# Substitutions in a minibinder against an F420-dependent oxidoreductase

The target was a TIGR03668 family PPOX class F420-dependent oxidoreductase from a Dehalococcoidia bacterium.

Target sequence: MPRDTLTDEETRFVRRARVARLGTASAGGQPNVVPVCFELLDGRIYIGLDSKPKSVAHLRLRRVRNILENPRVSFLVDWYDDDWSRLGYVMITASATLDLQESERGRAIFALRSKYPQYLRLLPDDAPVIRVTPIRVSSWGNTDDDD

Starting binder sequence: SDEEDYEELEEAFEDYKEGKISRKQLKHVISVVKYGEDNEEFPYLMAKYSTEEMYKLVIDFIKKQIERFKDNKELVEIIKEVLEEWEKALKAVQ

Backbone model:
Amino acid sequence: MPRDTLTDEETRFVRRARVARLGTASAGGQPNVVPVCFELLDGRIYIGLDSKPKSVAHLRLRRVRNILENPRVSFLVDWYDDDWSRLGYVMITASATLDLQESERGRAIFALRSKYPQYLRLLPDDAPVIRVTPIRVSSWGNTDDDD
Amino acid sequence: SDEEDYEELEEAFEDYKEGKISRKQLKHVISVVKYGEDNEEFPYLMAKYSTEEMYKLVIDFIKKQIERFKDNKELVEIIKEVLEEWEKALKAVQ
Repeated sequence: MPRDTLTDEETRFVRRARVARLGTASAGGQPNVVPVCFELLDGRIYIGLDSKPKSVAHLRLRRVRNILENPRVSFLVDWYDDDWSRLGYVMITASATLDLQESERGRAIFALRSKYPQYLRLLPDDAPVIRVTPIRVSSWGNTDDDD
Repeated sequence: SDEEDYEELEEAFEDYKEGKISRKQLKHVISVVKYGEDNEEFPYLMAKYSTEEMYKLVIDFIKKQIERFKDNKELVEIIKEVLEEWEKALKAVQ
């Protein structure tokens, strides 16, 4: 049976990671995969976006355009090591949205700033946030790092 | 490149002078033009550098902006305001 929630071990593995990979696709199916900062909160994943004004420049992130056309996304956290006793991954099929209630967006920004203190100055209070909601979660390898 | 970042800042300043963006929005561009979410390497920088190190990188580029735009008195005054705010933030994390 597919599961839509992370185990405690998978949650710790995902939270320890500093960079993940977000996969998105246009309505026509063209994929795009990018590295992201993120935080896991209440079983959902939150990704902060730059709030630069639209008129400056074309801050037209492919991931955002794709999500607006097609909410189906993939989220991968992996750790490669040549010592295979240490490598593992958590792979998440999910849906994504930028349409968050303000209180949820505020909590996400607080969580992101807690994980990445650099965001205290780099991620403003009005930043848009992507919410990623897991549909199917799987993992393999050592997701319970003993160090 | 630095030159692409300077071009983006010049465009933001022109938009500011035309009233298309606010002073606060221009100040945000000054802060994040080099080190922001629209750079695909940004997550790796956030993972590599401590808060203090990252703030020093931001401050270093703001100082480069001052030198690059030294003949634009109005823009430099705004950039210096941003620099002062960042230097206070750096002291708070040291």

All structures and outcomes described here were computed, and none was measured.

## Design 1: Glu40Pro

The binder's Glu40, in a loop, only grazed target Val34 and Pro35. With proline there, the design ranked higher and became the running best.

Pro40 made little contact itself, but binder Glu37 gained a backbone hydrogen bond to target Asp50, and binder Glu85 a salt bridge to target Arg121. Binder Pro43 lost touch with target Cys37. Proline restricts the backbone, so it may have steadied the loop.

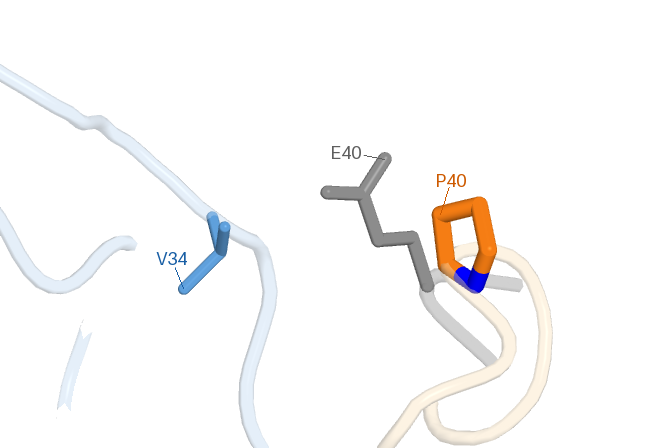
Glu40Pro near target Val34, with the old side chain gray, the new one orange and target residues blue. These views use one predicted model apiece and draw its polar contacts as dashes; only those that persist from model to model count as bonds in the text.

## Design 2: Pro40Gln/Tyr49Asp/Tyr55Phe

Pro40 brushed target Pro35, and the backbone of loop residue Tyr49 hydrogen-bonded to target Gln118. Tyr55, in helix 4, lay against target Gln118 and Arg121 and hydrogen-bonded to the latter's backbone. The design ranked far lower than the running best.

Gln40 and Asp49 made no lasting contacts, while Phe55 kept the packing but lost the hydrogen bond. Binder Glu37 also lost its backbone bonds to target Asp50 and Arg63. These losses probably added up, though no single substitution could be blamed.

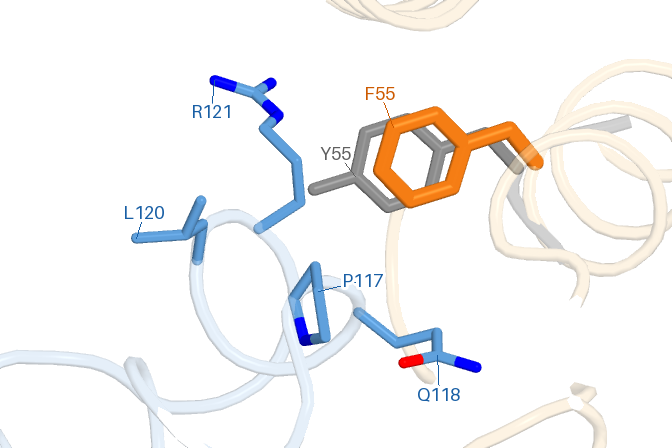
Tyr55Phe beside target Gln118 and Arg121.

## Design 3: Gln25Leu

Gln25, in helix 2, rested on target Pro53. Leucine was predicted to be harmless but no improvement, and was not kept. It touched the same proline, suggesting that this contact did not need a polar group.

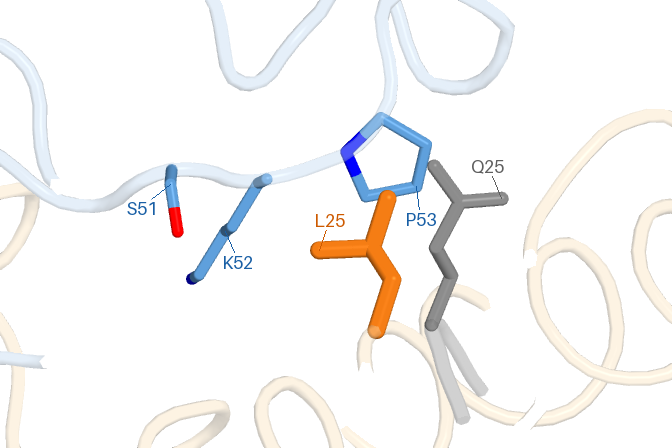
Gln25Leu with target Ser51, Lys52 and Pro53.

## Design 4: Asp15Glu/Val32Ile/Glu37Gln

Asp15 (helix 1) hydrogen-bonded to target Ser55, and Val32 (helix 2) leaned on target Lys52. Loop residue Glu37 touched target Gly48 and Leu49, hydrogen-bonded to Asp50, Arg63 and Tyr119, and formed a salt bridge with Arg63. The design ranked about level, leaving the running best unchanged.

Glu15 kept its bond and reached target Val56, while Ile32 added target Asp50. Gln37 gave up the salt bridge but retained the hydrogen bonds and added one to the target's Gly48 backbone. These conservative changes may have mattered little, or offset one another.

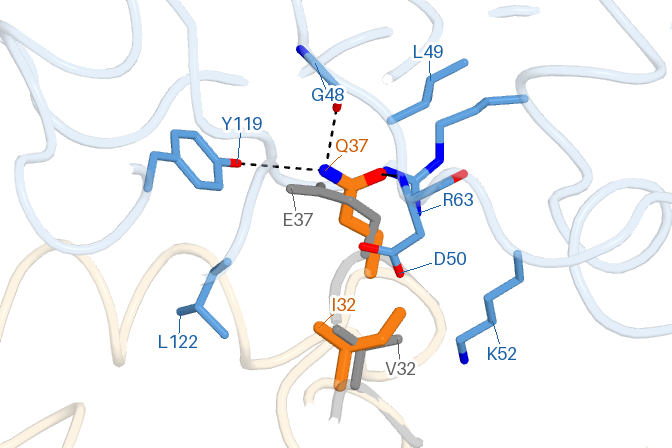
Glu37Gln and Val32Ile among target Gly48, Asp50, Lys52, Arg63 and Tyr119.

## Design 5: Ala12Gly

Ala12, in helix 1, had only a glancing contact with target Val56. Glycine left the ranking essentially unchanged and was not adopted. The contact disappeared, so the methyl group had probably contributed little.

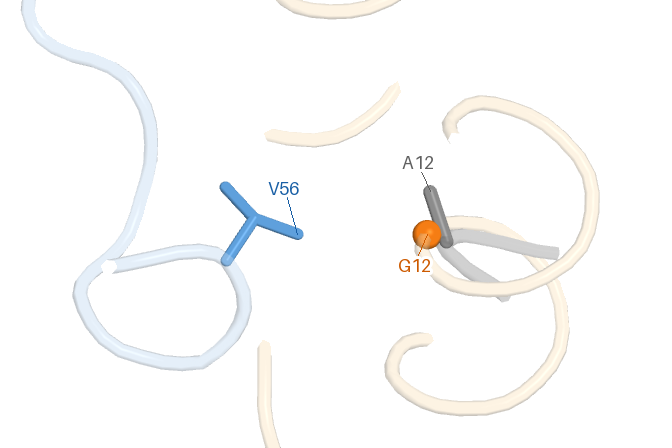
Ala12Gly near target Val56.

## Design 6: Tyr44Asn

Tyr44, in helix 3, covered target Val19 and Pro35 and hydrogen-bonded to target Arg21. The asparagine design underperformed the running best in silico.

Asn44 hardly reached Val19 and lost the other two partners, and binder Glu85 lost its salt bridge to target Arg121. A short, polar side chain apparently could not replace a ring on this nonpolar patch.

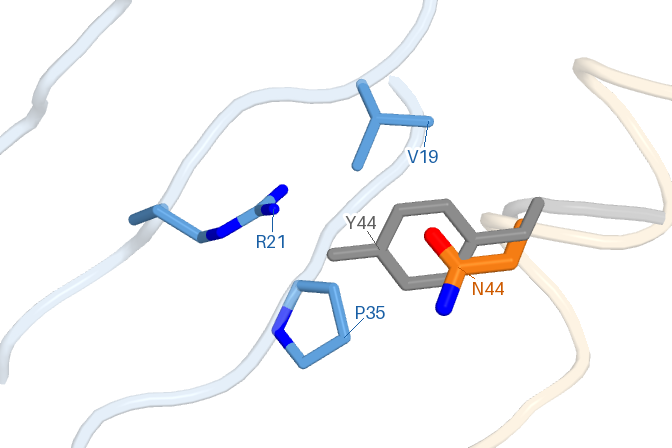
Tyr44Asn with target Val19, Arg21 and Pro35.

## Design 7: Tyr55Ile

Tyr55 lay along target Gln118 and Arg121, hydrogen-bonding to the Arg121 backbone. Isoleucine was predicted to be harmful.

Ile55 made no persistent target contact. Binder Thr51 also parted from Gln118, and binder Glu85 from Arg121. Hydrophobicity alone seemed insufficient here, since the shorter, branched side chain lacked both the ring's reach and a hydrogen-bond donor.

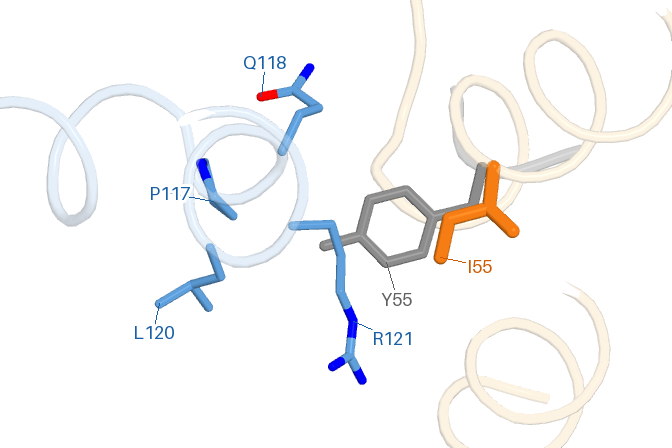
Tyr55Ile beside target Gln118 and Arg121.

## Design 8: Met46Tyr/Glu85Tyr/Trp86Asp

Met46, in helix 3, nestled among target Cys37, Tyr116, Gln118 and Tyr119, with a backbone hydrogen bond to Gln118. In helix 5, Glu85 paired with target Arg121, and Trp86 lay against target Arg121 and Leu122. This design ranked far lower.

It could not be placed reliably on the target, so its contacts were unknown. A rigid tyrosine might have crowded the methionine's site, and aspartate removed a large nonpolar surface, but the three effects could not be separated.

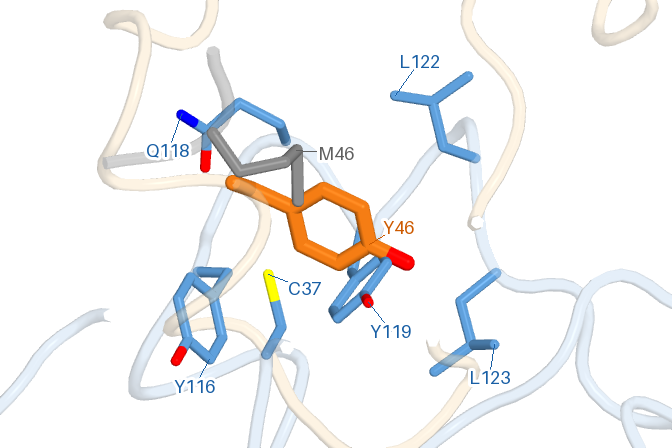
Met46Tyr, laid onto the earlier design's pose, among target Cys37, Tyr116, Gln118 and Tyr119.

## Design 9: Asp38Leu

Loop residue Asp38 formed a salt bridge with target Lys52 but also sat near the like-charged target Asp50. With leucine, the design ranked lower.

Leu38 touched target Arg60 and Leu61 instead. Next door, binder Glu37 lost its contact with target Gly48 and its backbone bonds to Asp50 and Arg63. The salt bridge and the loop's positioning were probably worth more than relief from charge repulsion.

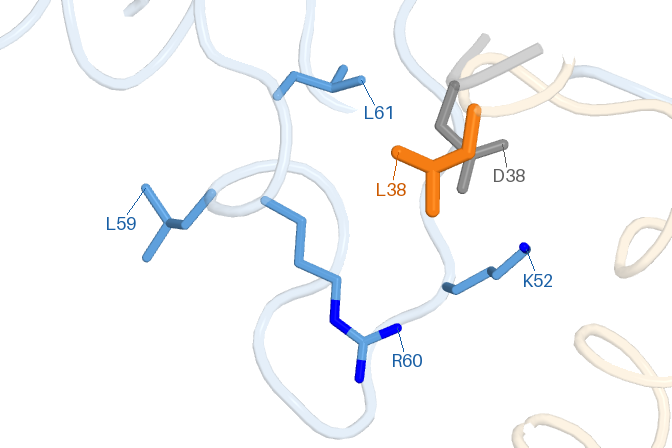
Asp38Leu with target Lys52, Arg60 and Leu61.

## Design 10: Tyr55Trp

Tyr55 still met target Gln118 and Arg121, with its hydrogen bond to the Arg121 backbone. Tryptophan outperformed it in silico, giving a new running best.

Trp55 hydrogen-bonded to the target's Gln118 backbone and spread across Gln118, Leu120 and Arg121, although binder Glu85 lost its salt bridge. The indole offered a broader ring while still supplying a donor, which plausibly suited this helical stretch of the target.

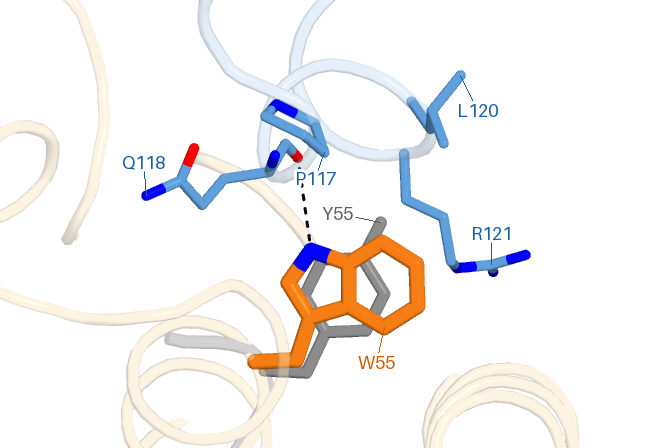
Tyr55Trp beside target Gln118, Leu120 and Arg121.

## Design 11: Tyr49Phe

Tyr49 engaged the target only through a backbone hydrogen bond to Gln118. Phenylalanine ranked about the same and was not carried forward. The bond persisted, as expected for a contact that did not involve the hydroxyl.

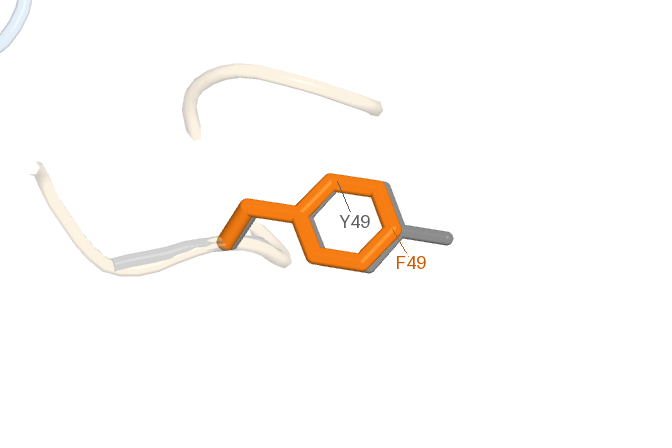
Tyr49Phe, with no target residue close enough to be drawn.

## Design 12: Glu8Asp/Ile21Gly/Val58Leu

Glu8, in helix 1, formed a salt bridge with target Lys52 and touched target Val56. Loop residue Ile21 rested on target Pro53, and Val58, in helix 4, skimmed target Leu122. Together, the substitutions were predicted to be very harmful.

Asp8 kept the salt bridge but lost Val56, Gly21 lost Pro53, and Leu58 remained marginal. Trp55 gained a contact with target Leu122, but binder Val32, Thr51 and Met54 each lost one. Trimming two side chains may have loosened the fit, though neither change was tested alone.

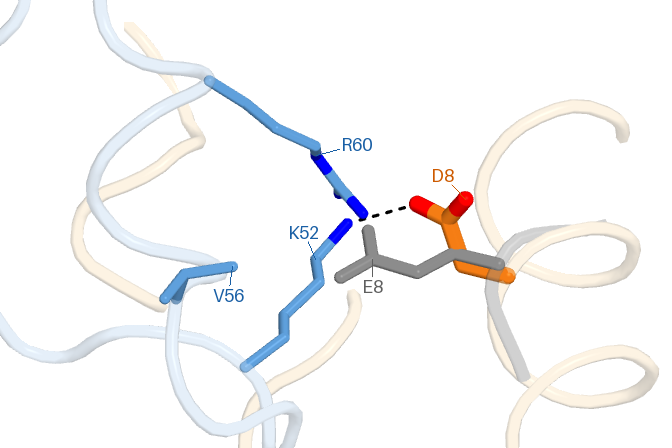
Glu8Asp with target Lys52, Val56 and Arg60.

## Design 13: His28Lys/Tyr49Leu/Trp55Tyr

His28, in helix 2, touched target Pro124. Tyr49 bonded through its backbone to target Gln118, and Trp55 spanned target Gln118, Leu120 and Arg121. The design ranked about even with the running best, which stayed in place.

Lys28 formed a salt bridge with target Asp126, and Leu49 kept the backbone bond. Tyr55 lost Leu120 but hydrogen-bonded to the backbones of Gln118 and Arg121, and binder Glu85 regained its salt bridge. The added polar contacts may have made up for the smaller ring.

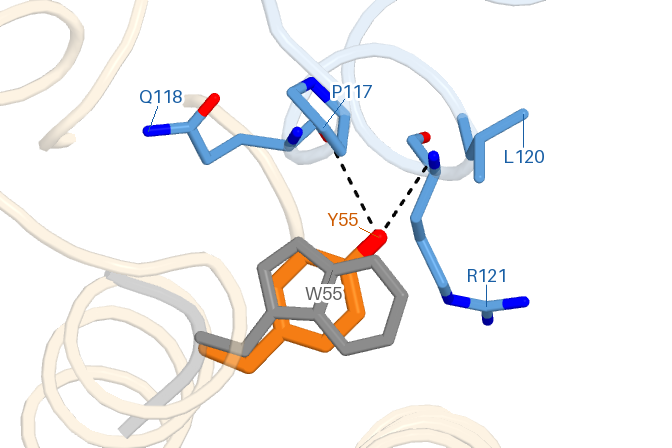
Trp55Tyr beside target Gln118, Leu120 and Arg121.

## Design 14: Glu11Leu/Tyr49Leu/Gln65Leu

Neither Glu11 (helix 1) nor Gln65 (helix 4) had a stable target contact, and Tyr49 had only its backbone bond to target Gln118. The design ranked higher, and all three leucines entered the running best.

Leu11 just brushed target Val56, Leu49 preserved the bond, and Leu65 stayed clear of the target. Binder Gln25 and Phe42 lost contact with target Pro53 and Leu122, respectively. The contacts did not explain the gain, and no single leucine could be credited.

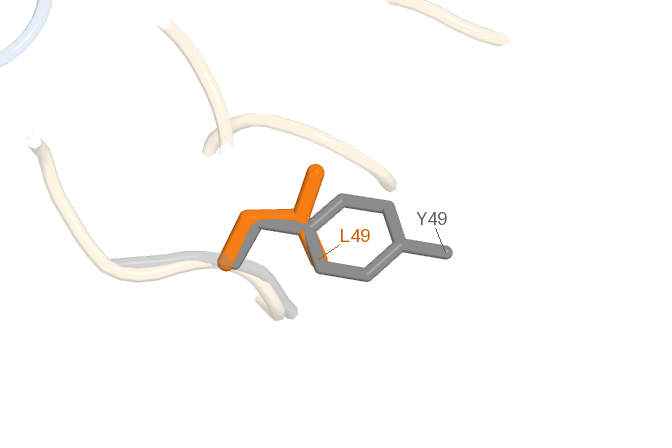
Tyr49Leu, with no target residue near enough to be shown.

## Design 15: Leu11Tyr/Leu49Phe/Trp55Tyr

Leu11 grazed target Val56, Leu49 held the backbone bond to target Gln118, and Trp55 covered target Gln118, Leu120 and Arg121 while bonding to the Gln118 backbone. This combination underperformed in silico.

Tyr11 reached target His58, Phe49 kept its bond, and a few contacts returned elsewhere. Tyr55, however, lost Leu120 and, unlike in design 13, made no hydrogen bond. That might account for the decline, but the other substitutions could also have contributed.

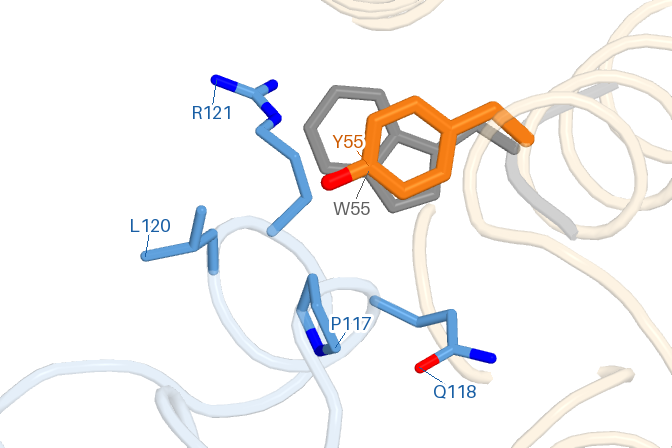
Trp55Tyr with target Pro117, Gln118, Leu120 and Arg121.

## Design 16: Ile21Met/Phe42Asp/Met54Gln

Ile21 sat on target Pro53, Phe42 (helix 3) on target Tyr119, and Met54 (helix 4) on target Gln118 and Leu122. The resulting design ranked far below the running best.

The prediction gave no trustworthy arrangement of the complex. Making two hydrophobic contact residues charged or polar was a plausible cause, although a role for Ile21Met could not be excluded.

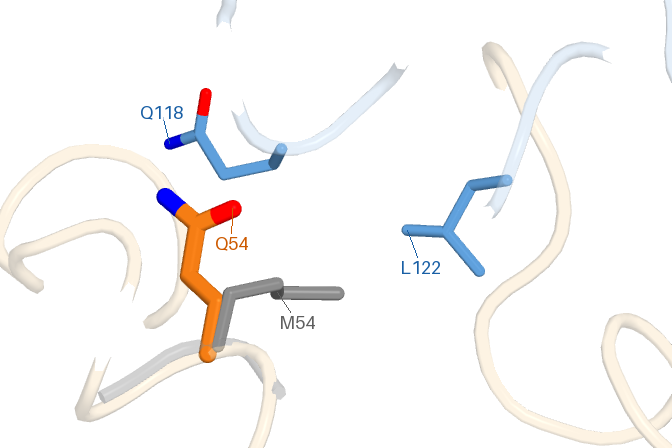
Met54Gln, laid onto the earlier design's pose, near target Gln118 and Leu122.

## Design 17: Asp15Ser

Asp15 hydrogen-bonded to target Ser55. Serine was predicted to be harmless, without improving on the running best, and was not retained.

Ser15 lost the bond, while binder Gln25, His28 and Glu37 gained interactions with target Pro53, Ser51 and Arg63, respectively. The bond was either dispensable or offset by those gains.

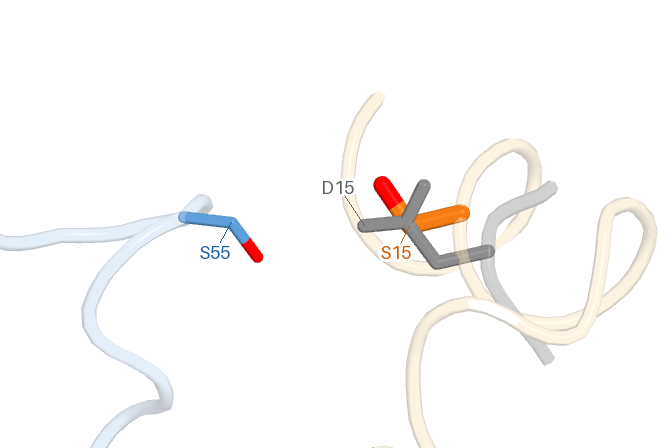
Asp15Ser near target Ser55.

## The final design

Design 14 was the overall best, carrying Glu11Leu/Glu40Pro/Tyr49Leu/Tyr55Trp/Gln65Leu relative to the start. It ranked far higher than the starting design, and its interface was predicted with confidence.

Final binder sequence: SDEEDYEELELAFEDYKEGKISRKQLKHVISVVKYGEDNPEFPYLMAKLSTEEMWKLVIDFIKKLIERFKDNKELVEIIKEVLEEWEKALKAVQ

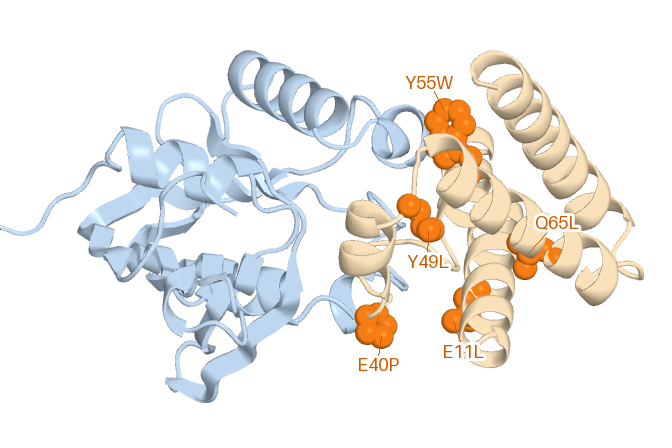
The whole final complex, with the target pale blue, the binder pale orange and side chains that differ from the start as orange spheres.

## What this target wants from a binder

The predictions favored large, mostly nonpolar side chains against the target stretch from Tyr116 to Leu122, supplied by binder Phe42, Met46, Met54, Trp55 and Trp86. Position 55 did best with a broad ring bearing a hydrogen-bond donor, with tryptophan ahead of tyrosine and tyrosine ahead of isoleucine. Position 49 contributed through its backbone and accepted tyrosine, phenylalanine or leucine.

Over target Val19 and Pro35, which binder Pro43 also covered, the predictions preferred tyrosine to asparagine at position 44. Proline was favored over glutamate in the preceding loop at position 40. Near target Lys52 and Arg60, acidic Glu8 and Asp38 supplied salt bridges, while Glu37 hydrogen-bonded to target Asp50, Arg63 and Tyr119. Binder Ile21 and Val29 covered target Pro53, and positions 12, 15 and 25 tolerated the changes tried.

The predictions argued against losing the rings at binder positions 44 and 55 or trading the charge at 38 for leucine. They also discouraged making the nonpolar contacts polar or shortening the side chains at 8 and 21, though these warnings rested on combined substitutions.